# Tuning a minibinder against a cyanobacterial R3H protein

The target is an R3H domain-containing protein from Cyanophyceae, and its sequence here may cover just one domain.

Target sequence: MQQFLGDKLDSLDEDELCQVYPYGVSYHQLETVIRELNLPVVLTKDINKADAILALRSHARKHSNLRRMAEEYQVPVYTLKANSYTQITQSLQQVLGMEEPTTDDEPEPNRFARSGSEDDEIDALEEARLAVEEIVIPKKQPVELLPRSAKIRAMQHELVERYNLKSQSFGEEPFRRLRIYPA

Starting minibinder, 73 residues: MLLFEEEREFGGYEFVVYIYESDDRRRALVAYYTDNGFYLVPFYMSFPLDETLEDILDFFLEEIEEFVEEYDR

Predicted starting complex, target first:
Amino acid sequence: MQQFLGDKLDSLDEDELCQVYPYGVSYHQLETVIRELNLPVVLTKDINKADAILALRSHARKHSNLRRMAEEYQVPVYTLKANSYTQITQSLQQVLGMEEPTTDDEPEPNRFARSGSEDDEIDALEEARLAVEEIVIPKKQPVELLPRSAKIRAMQHELVERYNLKSQSFGEEPFRRLRIYPA
Amino acid sequence: MLLFEEEREFGGYEFVVYIYESDDRRRALVAYYTDNGFYLVPFYMSFPLDETLEDILDFFLEEIEEFVEEYDR
């Protein structure tokens, strides 16, 4: 019977954490919540390793590939109502078998994660590269990227400088994001 | 590798969707042009390699519609 993975996961290595496959849910927001709340969850990019699929509720019944994946890989699907920190938090707690933090209080923004994983850095750099190459340069318009940590925004800034473009961070942590300007 | 690029209009906003494929996944960057004169990325998400472009697009069209209804200002 696998009802609880919470307290025992504190003493386990990464392979024993709950593997969650996000489907149409913001990978970055999920990782932020996991880090801020210190949840025993690892996001996986490989459905074969997944213990659960986390998908947006409005699209779970309509998306034929989601149903096929859930049936083919025998992985339970959990849904969230919206891509918000509150909904993401509640959905991850459901995946972990935890009950109701039903408060409407926003979590205190703390800087628990000092660095992203190598995958976070790659995703952030790819986001910036795509924005520069597909929007900033050809359309000659500024682009504001997703919120990222200060370390990752600095890496994005360095990437943007290699294109001879300027950028600047806007907003307050943890929602602070880089804006890239055309030449 | 860029697989797909499309522009769509919803709720008075012009969205652009770019779908890329890497070694282990497909990624989608979505952006729209704001009234403040810059594009904003509300979505950058990944999908498995065997996710069809049509299913990815259907997903983002629904996400965009929901985004506009909740965050239309």

The target's site centres on an acidic helical stretch with hydrophobic L130 and I135, followed by a loop running from Q141 to R148. The binder meets it mainly with a four-stranded sheet. Every change is in the binder, and residues numbered above 73 always belong to the target.

All structures here are modelled, so every effect on binding is a prediction, not a measurement.

## 1. D58E

How does D58E change binding?

Prediction: It leaves binding about as is. D58, on the binder's helix, has no lasting target contact. Glutamate keeps the charge and only grazes target K62. The starting design remains the running best.

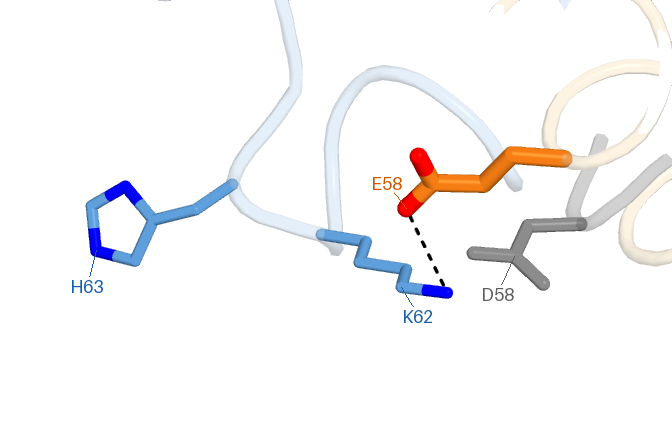
D58E near target K62 and H63, with the old side chain gray, the new one orange and target residues blue. In every panel, a dashed line is a polar contact in that particular model; the text follows the consensus of the predictions, so the two can differ.

## 2. P48N

Does P48N damage the interface?

Prediction: No, binding likely holds. The binder shifts on the target, but neither proline nor asparagine makes a steady contact from this loop. The change is not kept.

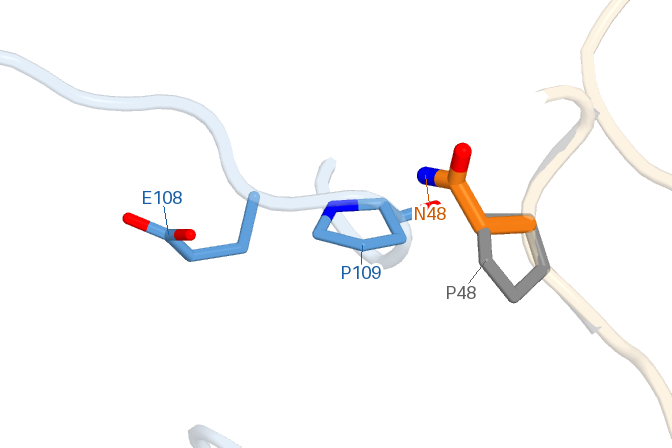
P48N with target E108 and P109, the old binder overlaid on the new pose.

## 3. R25A

Does R25A favour or disfavour binding?

Prediction: It does neither. Position 25, on strand 3, has no stable contact with either side chain. Elsewhere, binder Y20 trades E134 for R129 as its hydrogen-bond partner, and binder L29 picks up E127. The running best stands.

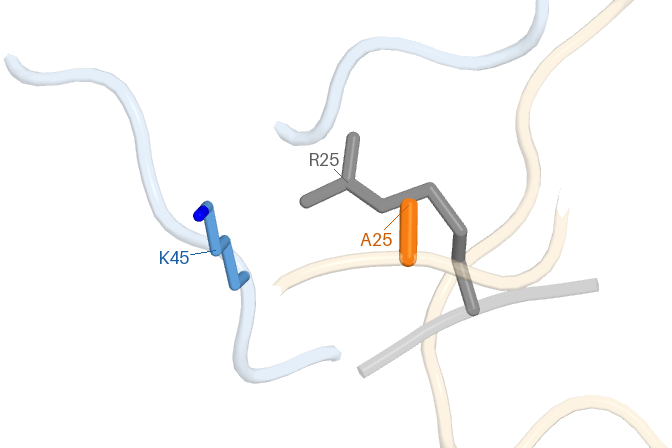
R25A with target K45.

## 4. V41A

What does V41A do to binding?

Prediction: It erodes binding. V41, on strand 4, pairs backbone to backbone with E144 and rests against L145. The mutant has no reliable modelled placement, so its contacts are unknown. Valine's branched side chain plausibly steadies both the strand and its packing. V41 stays.

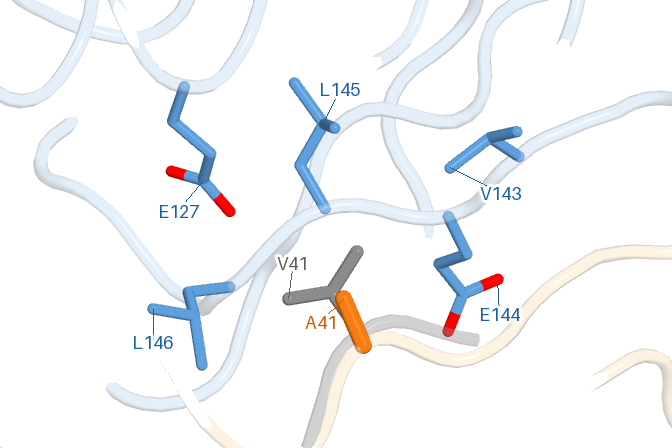
V41A with target V143, E144, L145 and L146, the mutant overlaid on the earlier pose.

## 5. S22R

Is S22R harmful to the interface?

Prediction: No, it likely benefits binding. Serine on strand 2 makes no steady contact, while arginine forms a salt bridge with E126 and lies against R129 despite their like charges. Extra reach may help, though the binder also moves, bringing its F59 onto target L56 and taking its Y20 off E134. This mutant becomes the running best.

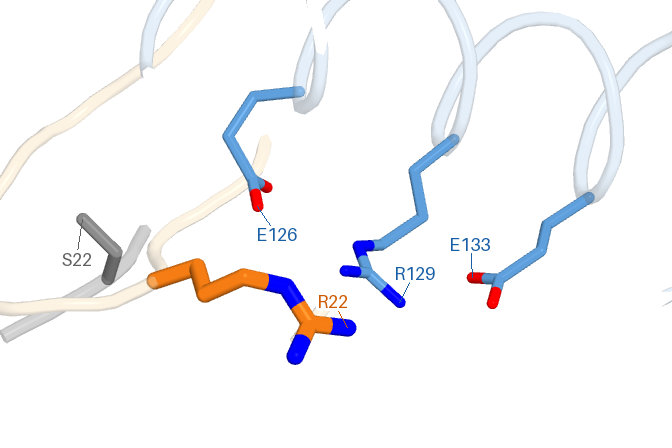
S22R with target E126, R129 and E133, the old binder overlaid on the new pose.

## 6. Y44F

Does Y44F help or hinder binding?

Prediction: It helps. Tyrosine on strand 4 lies against D123, E126 and E127. Phenylalanine keeps these and adds L130, while binder S46 gains a hydrogen bond to D123 as the pose adjusts. The hydroxyl had no evident hydrogen-bond partner on the target, so removing it may make the ring easier to bury. Y44F joins the running best.

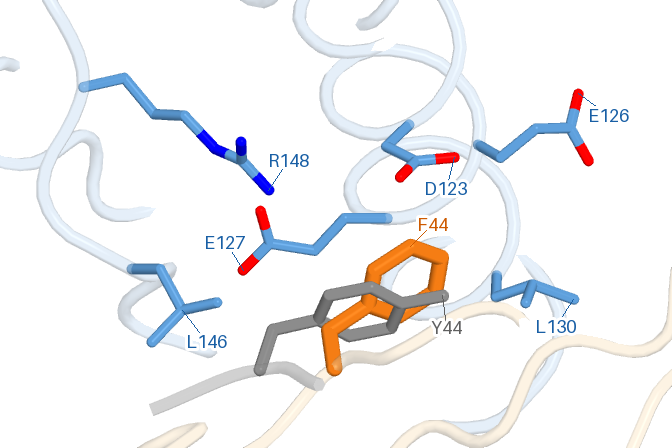
Y44F with target D123, E126, E127 and L130.

## 7. Y33N

How does binding respond to Y33N?

Prediction: It erodes sharply. Y33, on strand 3, both hydrogen-bonds to Q141 and packs against it, whereas the shorter asparagine hardly reaches it. Binder F38 also leaves P142 and E144 for I135 and K139. A polar group apparently cannot do this job without the ring's length and surface. Y33 stays.

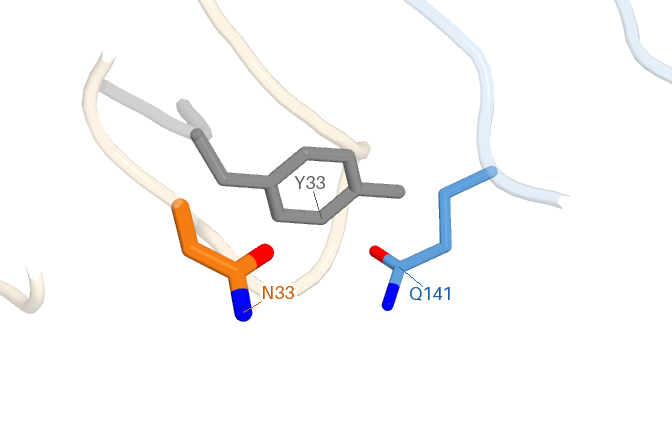
Y33N with target Q141, the old binder overlaid on the new pose.

## 8. R22Q

Does R22Q weaken the interface?

Prediction: No, binding likely holds. Glutamine gives up the E126 salt bridge and only brushes E126 and R129. That bridge is therefore unlikely to explain the gain from S22R alone; a longer polar side chain or the altered pose may matter more. The running best keeps R22.

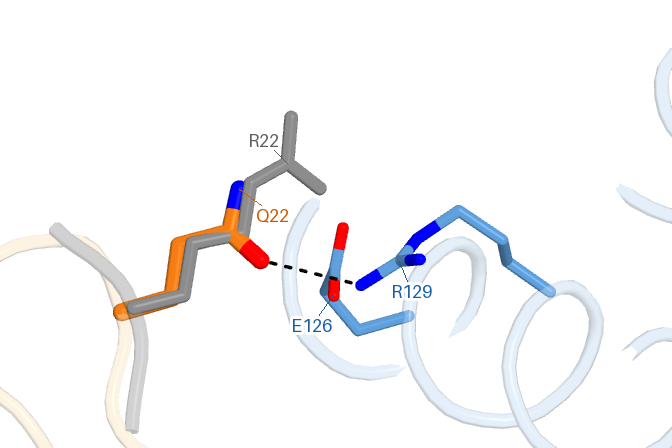
R22Q with target E126 and R129, the old binder overlaid on the new pose.

## 9. L29Y

Is L29Y favourable or unfavourable for binding?

Prediction: It is strongly unfavourable. L29, on strand 3, sits against L130 and A131, and tyrosine extends to I135 as well. But the binder shifts, and its Y18 loses both packing and a backbone hydrogen bond at E134, although its Y20 gains contact there. The ring is probably too bulky for this spot. L29 stays.

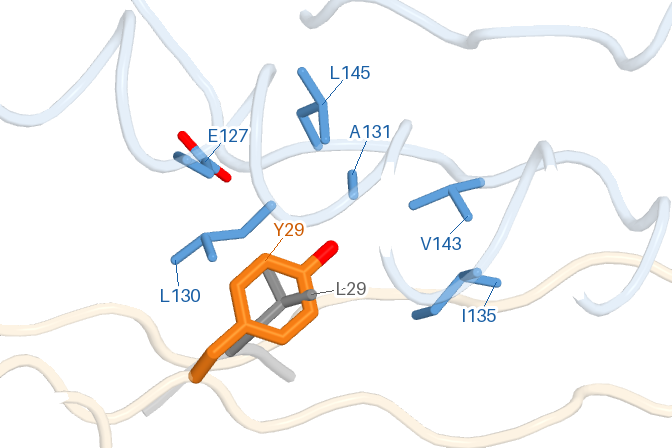
L29Y with target L130, A131 and I135.

## 10. A31L

What effect does A31L have on binding?

Prediction: It erodes binding. Alanine on strand 3 just grazes I135, while leucine presses on I135 and V143. Binder Y18 again loses its hydrogen bond to the E134 backbone, and binder D23 moves near the like-charged E126. The added bulk seems to push the sheet out of position, so A31 stays.

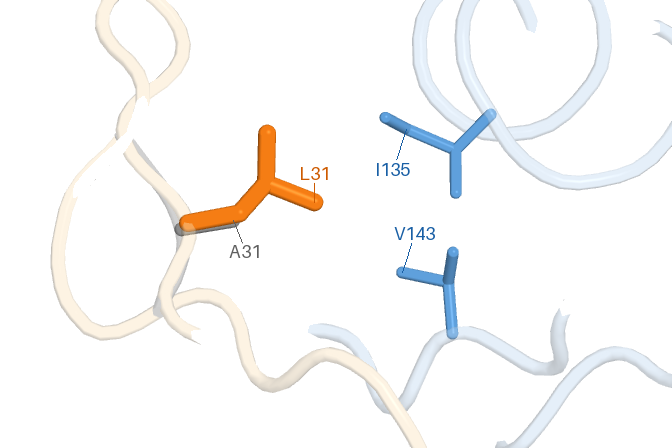
A31L with target I135 and V143, the old binder overlaid on the new pose.

## 11. E70R

Does E70R hurt the interface?

Prediction: No, binding likely holds. E70, on the binder's helix, only skims target H63, and arginine finds no steady partner. The bridge from binder R22 to E126 disappears too, again suggesting it is dispensable. The change is not kept.

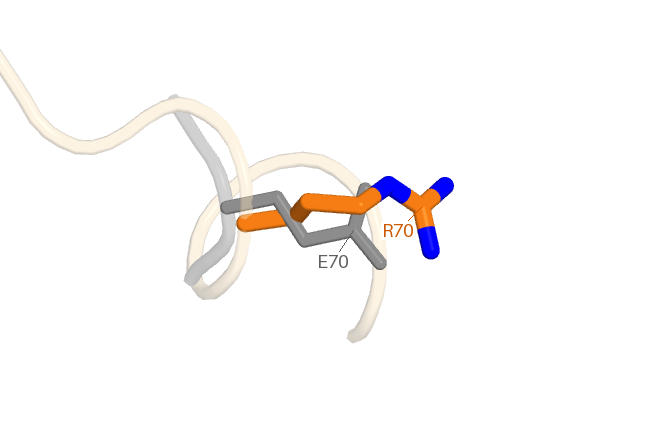
E70R, the old binder overlaid on the new pose, with no target residue near enough to draw.

## 12. Y20R

Does Y20R work for or against binding?

Prediction: It favours binding. In the running best, Y20 on strand 2 packs only against L130. Arginine preserves that contact and adds salt bridges to E133 and E134. These probably outweigh its closeness to R129 and the contacts lost as the pose moves, including binder F44 with L130 and S46 with D123. Y20R is carried forward.

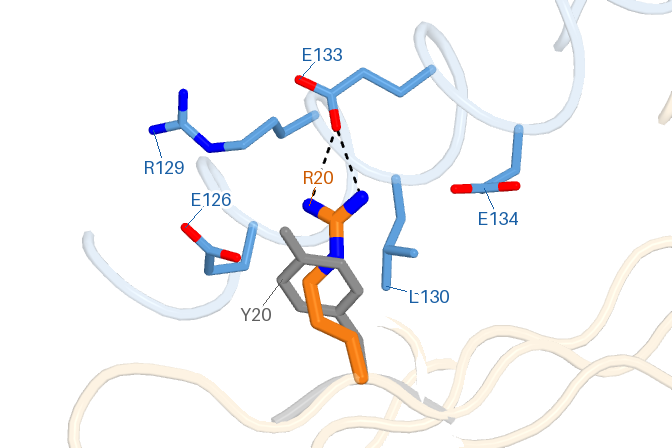
Y20R with target R129, L130, E133 and E134, the old binder overlaid on the new pose.

## 13. Y39A

How does Y39A alter binding?

Prediction: It erodes binding. Y39, on strand 4, nestles among I135, K139, Q141 and V143. Alanine retains the backbone hydrogen bonds to P142 and E144 but packs only against Q141. New polar contacts to K139 from binder E5, Y18 and Y33 apparently cannot replace the ring. Y39 stays.

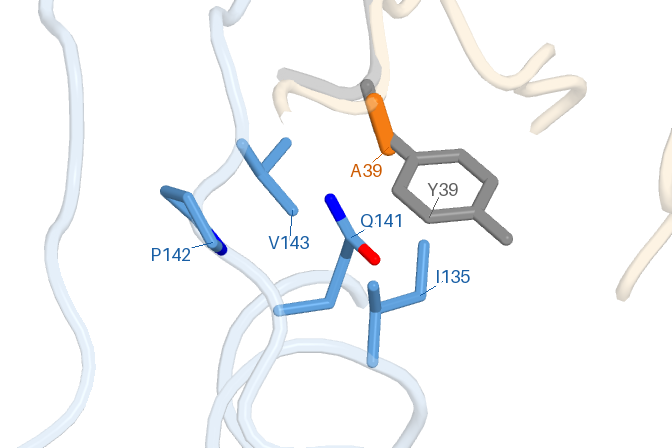
Y39A with target I135, Q141, P142 and V143, the old binder overlaid on the new pose.

## 14. P42V/Y71L

Does P42V/Y71L damage the interface?

Prediction: No, it likely benefits binding. Position 42, on strand 4, only grazes L146 before and after, and position 71, on the helix, has no steady contact either way. The pose shifts, but the contacts do not explain the gain. Valine generally suits a strand better than proline, though neither change is tested alone. Both enter the running best.

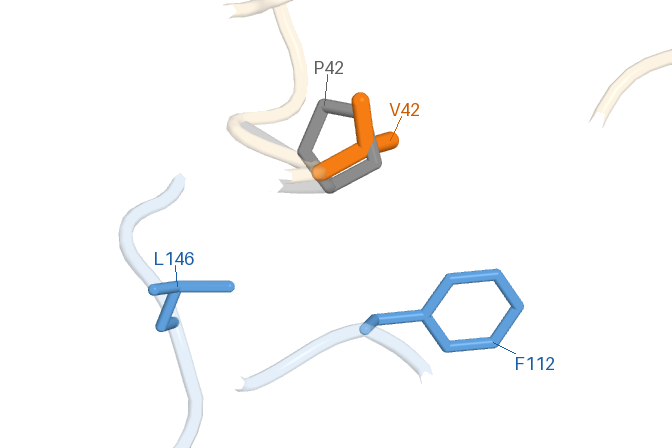
P42V with target F112 and L146, the old binder overlaid on the new pose.

## 15. L29N

Does L29N favour or disfavour binding?

Prediction: It disfavours binding. Asparagine still touches L130 but loses leucine's contact with A131, and it puts a polar amide against a hydrophobic patch. Together with L29Y, this suggests the position needs a nonpolar side chain of moderate size. L29 stays.

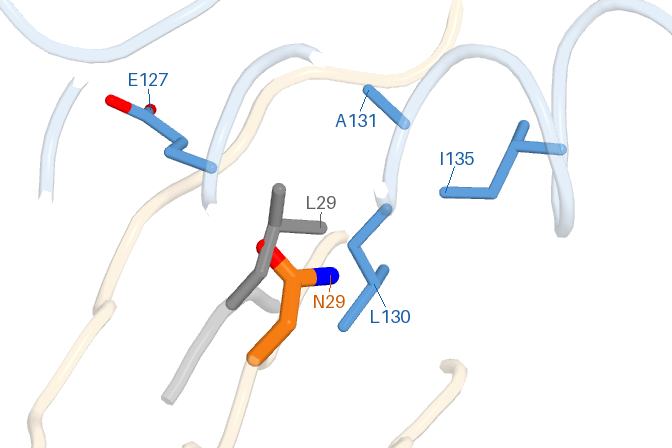
L29N with target L130, A131 and I135.

## What this target wants

The best design overall is Y20R/S22R/P42V/Y44F/Y71L. It is predicted to bind far better than the start, with a confidently modelled interface.

Final sequence: MLLFEEEREFGGYEFVVYIRERDDRRRALVAYYTDNGFYLVVFFMSFPLDETLEDILDFFLEEIEEFVEELDR

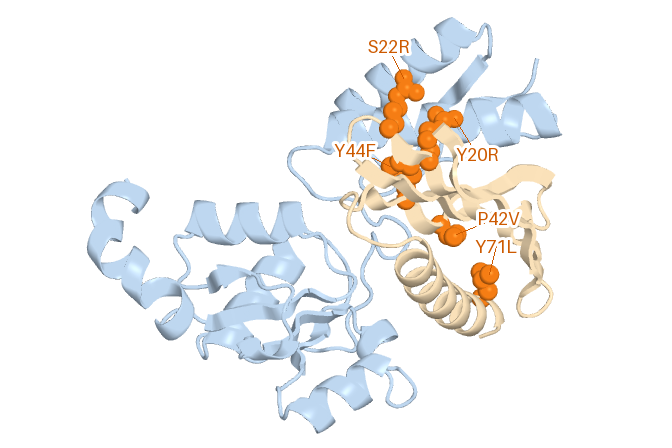
The final complex, with the target pale blue, the binder pale orange and side chains that differ from the start as orange spheres.

Along the target's loop, the predictions favour backbone pairing supported by substantial side chains. Binder Y39 and V41 hydrogen-bond to P142 and E144 while covering hydrophobic neighbours, and Y33 holds Q141. Shrinking any of the three weakens predicted binding.

Over L130, A131 and I135, they favour a close fit, with leucine at binder position 29 and alanine at 31. Avoid a polar residue at 29 and extra bulk at either position. Both enlargements add contacts yet cost binder Y18 its hydrogen bond to the E134 backbone.

Along the acidic helical face, they favour arginine at binder position 20 for E133 and E134, a long polar residue such as arginine or glutamine at 22, and phenylalanine over tyrosine at 44. V42 and L71 are supported only as a pair, while the changes tried at peripheral positions 25, 48, 58 and 70 make little predicted difference.